# Side-chain swaps in a minibinder against a Hymenobacter glycosyltransferase

A site that mixes exposed hydrophobic side chains with charged and hydroxyl-bearing ones poses a chemical problem: a binder must cover the former without leaving the latter buried and unpaired. Here the site belonged to a glycosyltransferase family 1 protein from Hymenobacter sp., and the binder was a 69-residue, three-helix miniprotein. All structures and effects on binding were computed, and are plausible estimates rather than measurements.

Target sequence: MLHFGYYGRLIPEKGIEVLRQLSEDPTVAGIEFHIWGEGEAYQADFFARHPQLRYHGPFAGRSELQAVLSGLDAYLLLSTHPEGLPIALLEVMSTGLPWLATDRGGVADIACDPLATRVIPMTSTYPEIKAAVLALAADIRAGRVSRTAQKALYATTFSSQVLVQRWRETLGLPPATR

Starting binder: KINLVPDEELMKKIKSDRKVLRKAAKESLKNMAEFIKRGLDDKEELKEDMYEIFKSVGLEELVDKYLNQ

This is the structural model for those sequences.
């Protein structure tokens, strides 16, 4: 049994309806779908009507975030509308957890490992999203997705030390000794 | 759109235009502040690094402004 999840604001634009549809699709085998967060449009009565989408409430703080991510096999961000790059994808990446996200601007720029960071068009239909979810699941089960490689790519590509070094280069300063 | 790393075109403008330099510095520090808030980076380590960097161009006050929150 794999565990795929989303955490963040619970608004329609974050693709909550797609997550619900996946969780209730009888042809999506061997994957449990989990959700954390809060939002006016998705409250306790909604989740009581849709128990296959496993609702865990909101959480706060780094230690709770670590517990959430350690229980998942992948993170899903299936937004249906344009918005800025969500920092959550970088949070997830920093732990080595793979993710699948719709391309809502800037996401393709951080999708460095085609196995661990997967991007699909924001115009993707439900069957296309489902196919991408099942393909990610198959690759995780086959051991083709490396969390160690994902974590290393984050550290060398997106950690603030990369930005520190880029500023040093831009301003003509020597590389940091650390 | 998050500007995590200045691209080459922005880097060229930074060297020739102080308004562009100051704006890019603010954006970078705001992004770093968010990383600190999310626990992705160590606050004191980043403050030390960025203070050294921006002191070289007289912008060190921005580090205190954006990374002490």
């Amino acid at each position: 049994m794999l565990h795929f999840g989303y955490y963040g604001r619970l608004i329609p634009e974050k693709g909550i309806e797609v997550l619900r549809q996946l969780s209730e699709d009888p042809t999506v085998a061997g994957i449990e779908f989990h959700i954390w967060g809060e939002g006016e449009a998705y409250q306790a009565d909604f989740f009581a009507r849709h128990p296959q989408l496993r609702y865990h409430g909101p959480f706060a703080g780094r230690s709770e975030l670590q517990a959430v991510l350690s229980g998942l096999d992948a993170y899903l961000l299936l937004s249906t509308h344009p918005e800025g790059l969500p920092i959550a994808l970088l949070e997830v990446m920093s732990t080595g957890l793979p993710w699948l996200a719709t391309d809502r601007g800037g996401v393709a720029d951080i999708a460095c490992d085609p196995l661990a960071t997967r991007v699909i068009p924001m115009t993707s239909t439900y069957p296309e999203i489902k196919a991408a979810v099942l393909a990610l699941a198959a690759d995780i089960r086959a051991g083709r997705v490396s969390r160690t490689a994902q974590k290393a790519l984050y550290a060398t590509t997106f950690s603030s030390q990369v930005l520190v070094q880029r500023w040093r280069e831009t301003l003509g300063l020597p590389p940091a000794t650390r | 759109k998050i500007n995590l790393v200045p691209d080459e075109e922005l880097m060229k403008k930074i060297k020739s235009d102080r308004k562009v330099l100051r704006k890019a510095a603010k954006e970078s520090l705001k992004n770093m502040a968010e990383f600190i808030k999310r626990g992705l980076d160590d606050k004191e380590e980043l403050k030390e690094d960025m203070y050294e960097i921006f002191k070289s161009v007289g912008l060190e006050e921005l580090v205190d402004k954006y990374l002490n929150q």

Each variant was made from the parent sequence, meaning the best design at that point. Swaps always refer to the binder, and target residues are identified as such.

## 1. I2→W

Binder I2, in the N-terminal loop, rested against target L85. The I2→W variant was predicted to bind on par with the parent sequence and was not kept. The tryptophan lay against target I110 and F158 instead, so one hydrophobic contact may simply have been traded for another of similar worth.

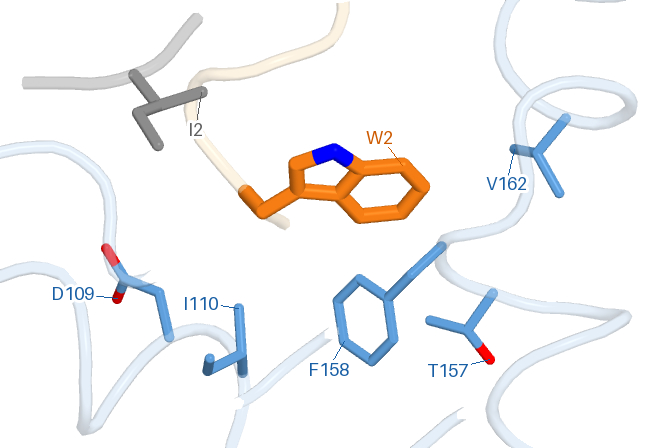
I2→W near target D109, I110 and F158, with the old binder laid onto the new pose, the old side chain gray, the new one orange and target residues blue. The close-ups each come from a single predicted structure, whose polar contacts are dashed; some don't hold up in repeat predictions, and the text doesn't count them.

## 2. I14→R/E34→R/E45→R

Binder I14 in helix 1 contacted target W167 and T170, E34 in helix 2 grazed target I87, and E45 in helix 3 formed a salt bridge with target R178. The swaps left the modelled interaction essentially undisturbed, and the parent sequence stood. None of the arginines made a substantial contact, but binder E8 gained a salt bridge to target R166, which may have offset the losses.

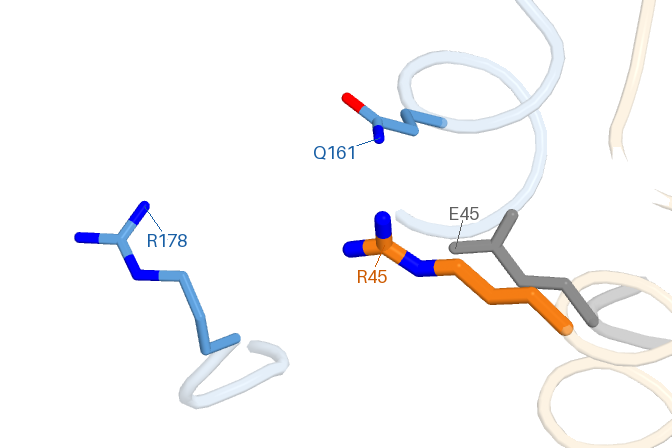
E45→R beside target Q161 and R178.

## 3. L21→I/F35→D

In helix 2, binder L21 lay against target W167, and F35 covered target I87 and L90. The variant was predicted to underperform the parent sequence by a wide margin and was discarded. It could not be placed reliably on the target. Forcing a carboxylate against a hydrophobic patch was a likely cause, although neither swap was tested alone.

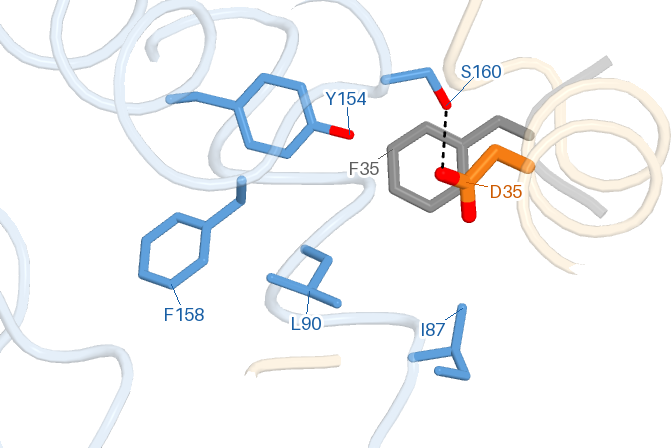
F35→D with target I87, L90, Y154, F158 and S160.

## 4. E52→D

This swap shortened binder E52, a helix 3 residue salt-bridged to target R168. The predicted hold on the target was neither tighter nor looser, so glutamate stayed. Aspartate scarcely reached the arginine, suggesting that the bridge contributed little, as is common for ion pairs exposed to water.

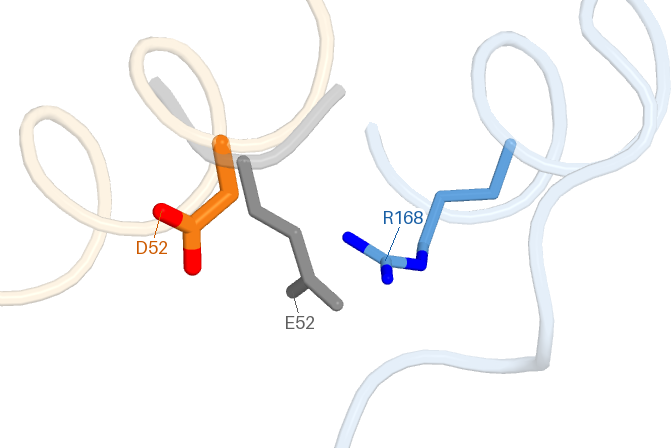
E52→D beside target R168.

## 5. K1→S/F35→M

Binder K1 brushed target D109, while F35 sat on target I87 and L90. Applied to the parent sequence, the pair favored predicted binding, and both swaps were carried forward. S1 made only glancing contacts, whereas M35 retained the partners of the ring and added target L163. A flexible nonpolar chain may have fitted this patch better, but its share of the gain was not isolated.

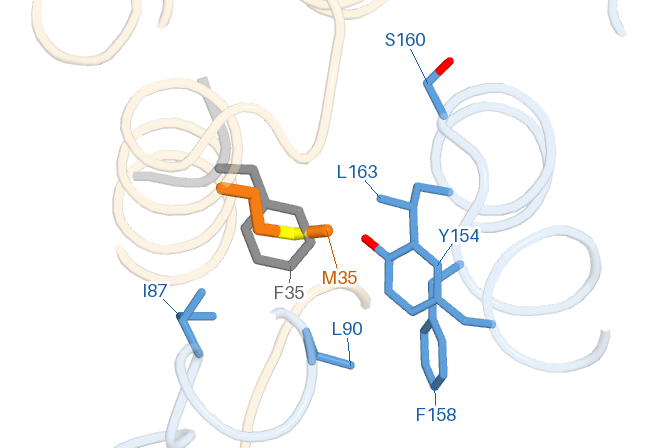
F35→M among target I87, L90, F158 and L163.

## 6. F54→L

In the new parent sequence, binder F54 in helix 3 leaned on target W167 and L171. Predicted binding of the F54→L variant was far weaker, and phenylalanine was retained. Leucine made no consistent contact with the target, and binder P6 also lost its contacts with target W167 and T170. Hydrophobicity was apparently insufficient here without the reach of the aromatic ring.

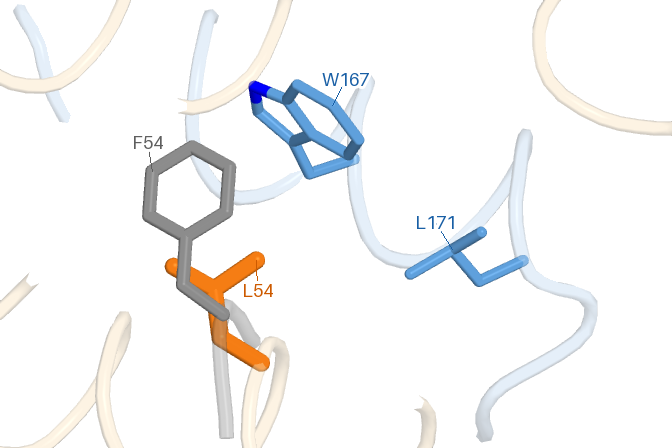
F54→L beside target W167 and L171.

## 7. L4→I/I14→A/L46→V

Binder L4, in the N-terminal loop, nestled against target L85, F158 and L163, with a backbone hydrogen bond to target W167. I14 only skimmed target T170 and L171, as L46 in helix 3 did target S160 and V164. Owing to these swaps, the computed interaction was severely undermined, and they were dropped.

I4 shifted to target I87 and L90 and lost the hydrogen bond, while A14 had no stable contact and V46 stayed marginal. Branching nearer the backbone may have displaced the loop, though the two smaller side chains could also have loosened the binder's own core.

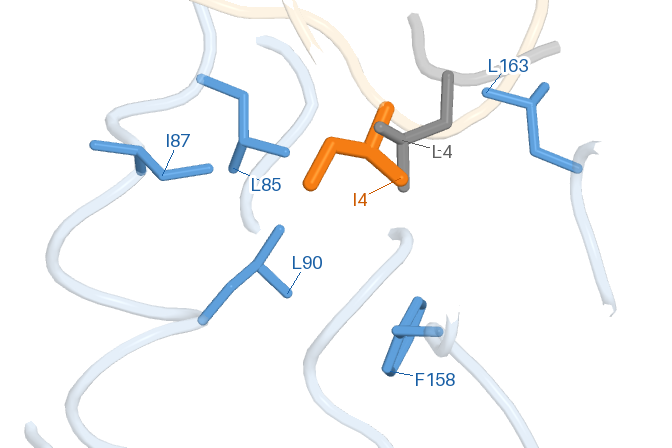
L4→I among target L85, I87, L90, F158 and L163.

## 8. M11→Q

Binder M11 in helix 1 rested on target T170. With M11→Q, the binder was predicted to outperform the parent sequence, and the swap was adopted. Glutamine preserved that contact and added a hydrogen bond to the threonine. An amide on a chain of similar length probably suited this partly polar spot better than a thioether.

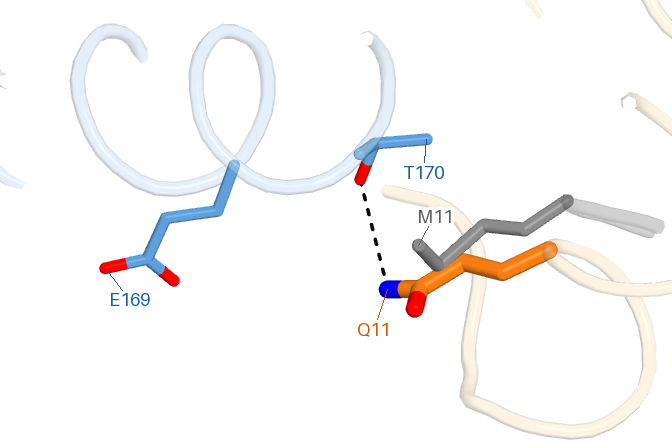
M11→Q beside target E169 and T170.

## 9. S1→N/L40→K

Binder S1 lightly touched target D109, and L40, in the loop between helices 2 and 3, lay on target L90 and E91. The expected effect was a looser hold, and neither swap was kept. N1 had no lasting contact, while K40 gave up the leucine's packing for a hydrogen bond to target S94. That bond may have been poor compensation for the lost nonpolar cover.

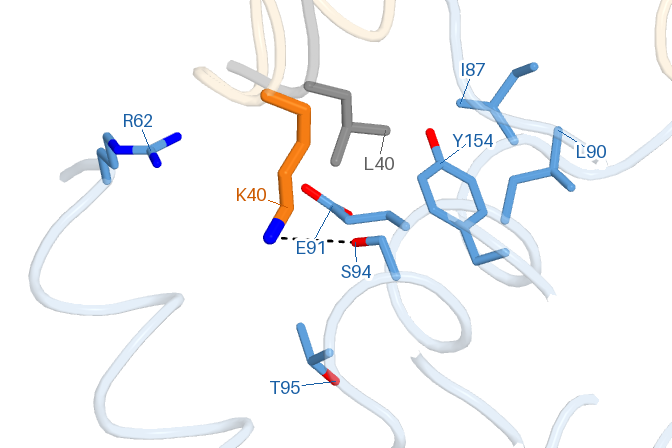
L40→K with target R62, L90, E91 and S94.

## 10. I2→L

By this stage, binder I2 had no consistent partner on the target. Introducing I2→L disfavored predicted binding, so isoleucine remained. Leucine met target D109 and formed a backbone hydrogen bond to it, while binder M35 lost contact with target L90. These opposing changes did not clearly explain the decline.

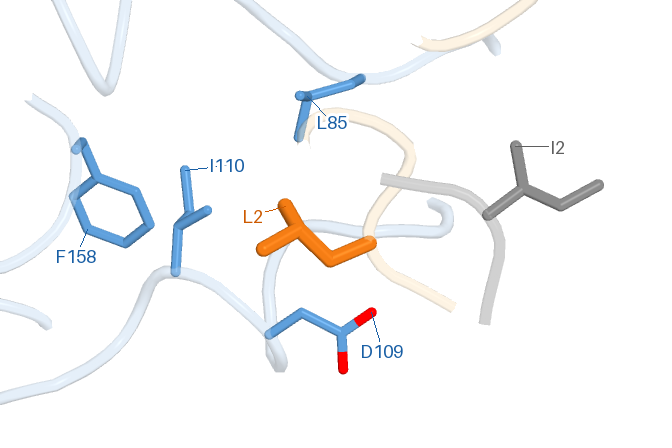
I2→L near target L85, D109, I110 and F158, with the old binder laid onto the new pose.

## 11. L4→M/F54→L

Binder L4 contacted target L85 and F158 and hydrogen-bonded through its backbone to target W167, while F54 met target W167 and L171. This variant's computed binding was far weaker than that of the parent sequence, and it was rejected. M4 only grazed target F158 and L163, L54 again lacked a stable contact, and binder Q11 lost its hydrogen bond. Because F54→L alone had already been very costly, any added cost of L4→M remained uncertain.

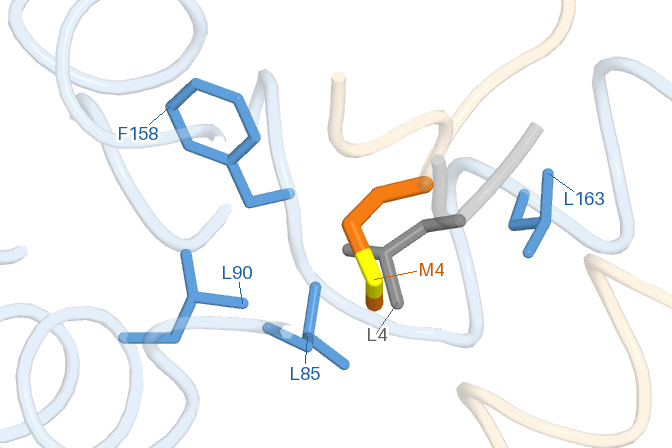
L4→M among target L85, L90, F158 and L163.

## 12. D41→M

Binder D41, in the loop before helix 3, touched target S160 and hydrogen-bonded to its backbone. Through D41→M, the modelled interaction was reinforced, and the variant became the parent sequence. Methionine forfeited the hydrogen bond but stayed against target S160 and reached target L163. Covering that leucine, and no longer having to strip water from a carboxylate, plausibly outweighed the loss.

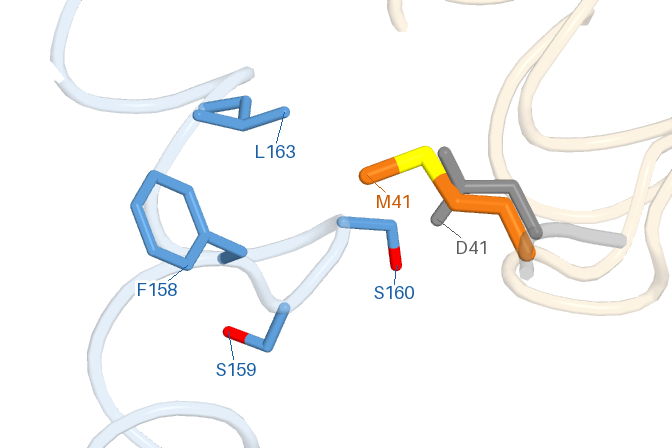
D41→M beside target F158, S159, S160 and L163.

## 13. Q11→L/R38→N/D49→L

Binder Q11 hydrogen-bonded to target T170, R38 in helix 2 lay across target I87 and formed a salt bridge with target E91, and D49 in helix 3 touched target V164. The variant underperformed the parent sequence in the prediction and was set aside.

Each new side chain kept the same neighbors, but the hydrogen bond and salt bridge disappeared. A new backbone hydrogen bond between N38 and target R62 seemingly did not make up for them, though the cost could not be assigned to one swap.

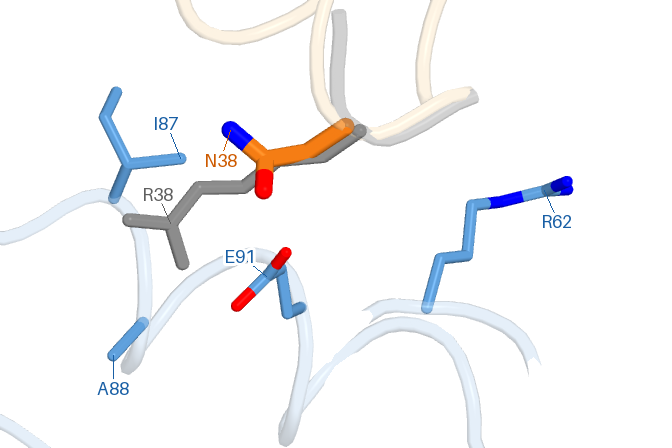
R38→N with target R62, I87, A88 and E91.

## 14. L40→F/D49→E/E52→D

Binder L40 contacted target L90 and E91, D49 met target V164, and E52 now only brushed target R168. The computed hold became looser, and the parent sequence was unchanged. F40 additionally reached target I87 and Y154, and the acidic residues kept their contacts, but binder M41 lost target L163. The larger ring may have disturbed its loop neighbor, although the other swaps could have contributed.

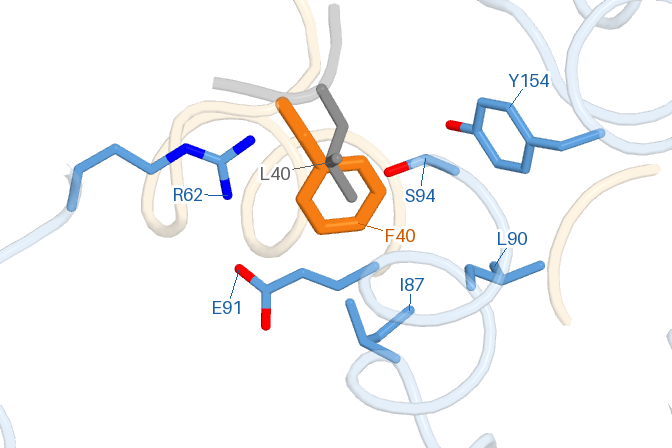
L40→F among target I87, L90, E91 and Y154.

## 15. I2→L/N68→G

Neither binder I2 nor N68, at opposite ends of the chain, steadily engaged the target. The pair was predicted to be binding-neutral and was not adopted. This time L2 lay against target G84, and binder L4 lost its backbone hydrogen bond to target W167. The contacts did not explain the milder result than in variant 10, from which both the parent sequence and residue 68 differed.

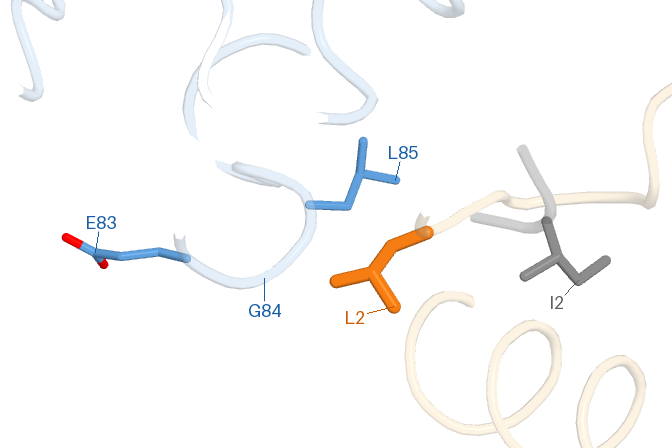
I2→L near target E83, G84 and L85, with the old binder laid onto the new pose.

## 16. K23→E/M32→F/I36→V

Of these helix 2 residues, only binder M32 engaged the target, at L163. The variant's predicted binding was stronger than that of the parent sequence, and all three swaps were carried forward. F32 spanned target L163 and W167, E23 stayed clear, and V36 grazed target R62. Binder M35 also regained target L163, and binder R38 regained target A88. The broader aromatic contact was a plausible cause, but it was not tested separately.

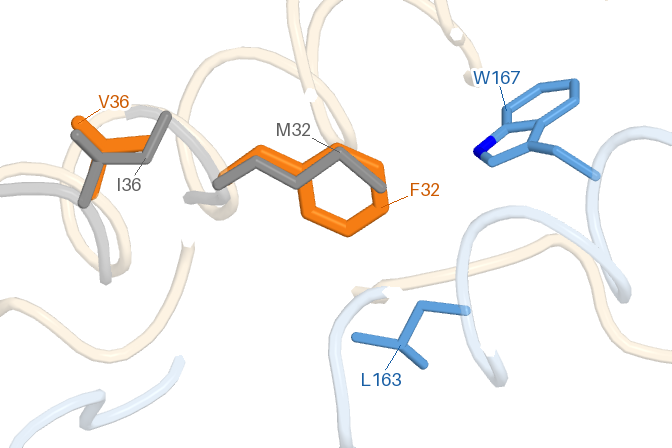
M32→F/I36→V with target L163 and W167.

## 17. E48→R

Binder E48 in helix 3 formed a salt bridge with target R178. The charge reversal left the predicted interaction largely undisturbed, and glutamate was retained. R48 placed a positive charge near the target arginine with no evident penalty, perhaps because this terminal residue of the target was mobile and well hydrated.

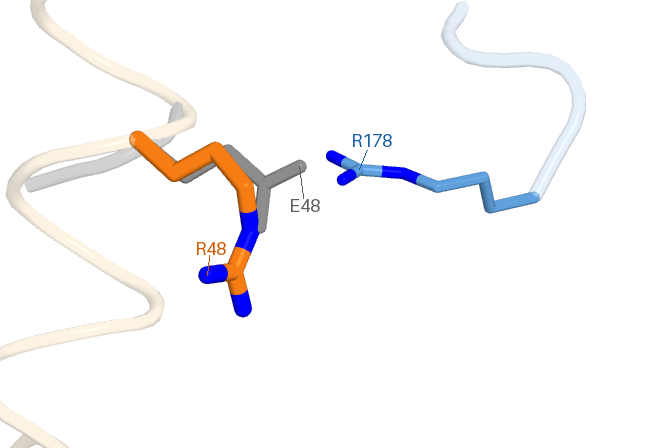
E48→R beside target R178.

## The resulting design

The best design was variant 16, which carried K1→S/M11→Q/K23→E/M32→F/F35→M/I36→V/D41→M. It was predicted to bind far better than the starting binder, and its interface was modelled with confidence.

Final binder: SINLVPDEELQKKIKSDRKVLREAAKESLKNFAEMVKRGLMDKEELKEDMYEIFKSVGLEELVDKYLNQ

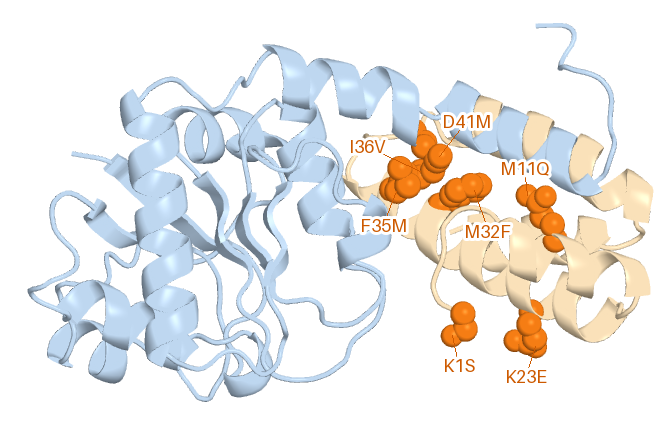
The whole final complex, with the target pale blue, the binder pale orange and side chains that differ from the start as orange spheres.

## What the target asked of a binder

The predictions favored close nonpolar cover around target W167 and the nearby L163 and L171. Binder V5, P6, L21, F32, M50, I53, F54 and V57 supplied it, while S28 and the L4 backbone hydrogen-bonded to the tryptophan. The clearest single-swap preferences were for an aromatic ring over leucine at binder position 54, methionine over aspartate at 41, and a hydrogen-bonding glutamine over methionine at 11.

On the adjoining patch of target L85, I87, L90 and F158, the favored designs had leucine at binder positions 4 and 40, methionine at 35, and an arginine at 38 that paired with target E91. These preferences, like that for F32, came from combined swaps and were less certain.

The predictions argued against shrinking binder F54 and, more tentatively, against placing charge at 35 or 40, enlarging 40 or reshaping L4. Salt bridges to target R168 and R178 appeared dispensable, and neither replacement tried at binder position 2 improved predicted binding.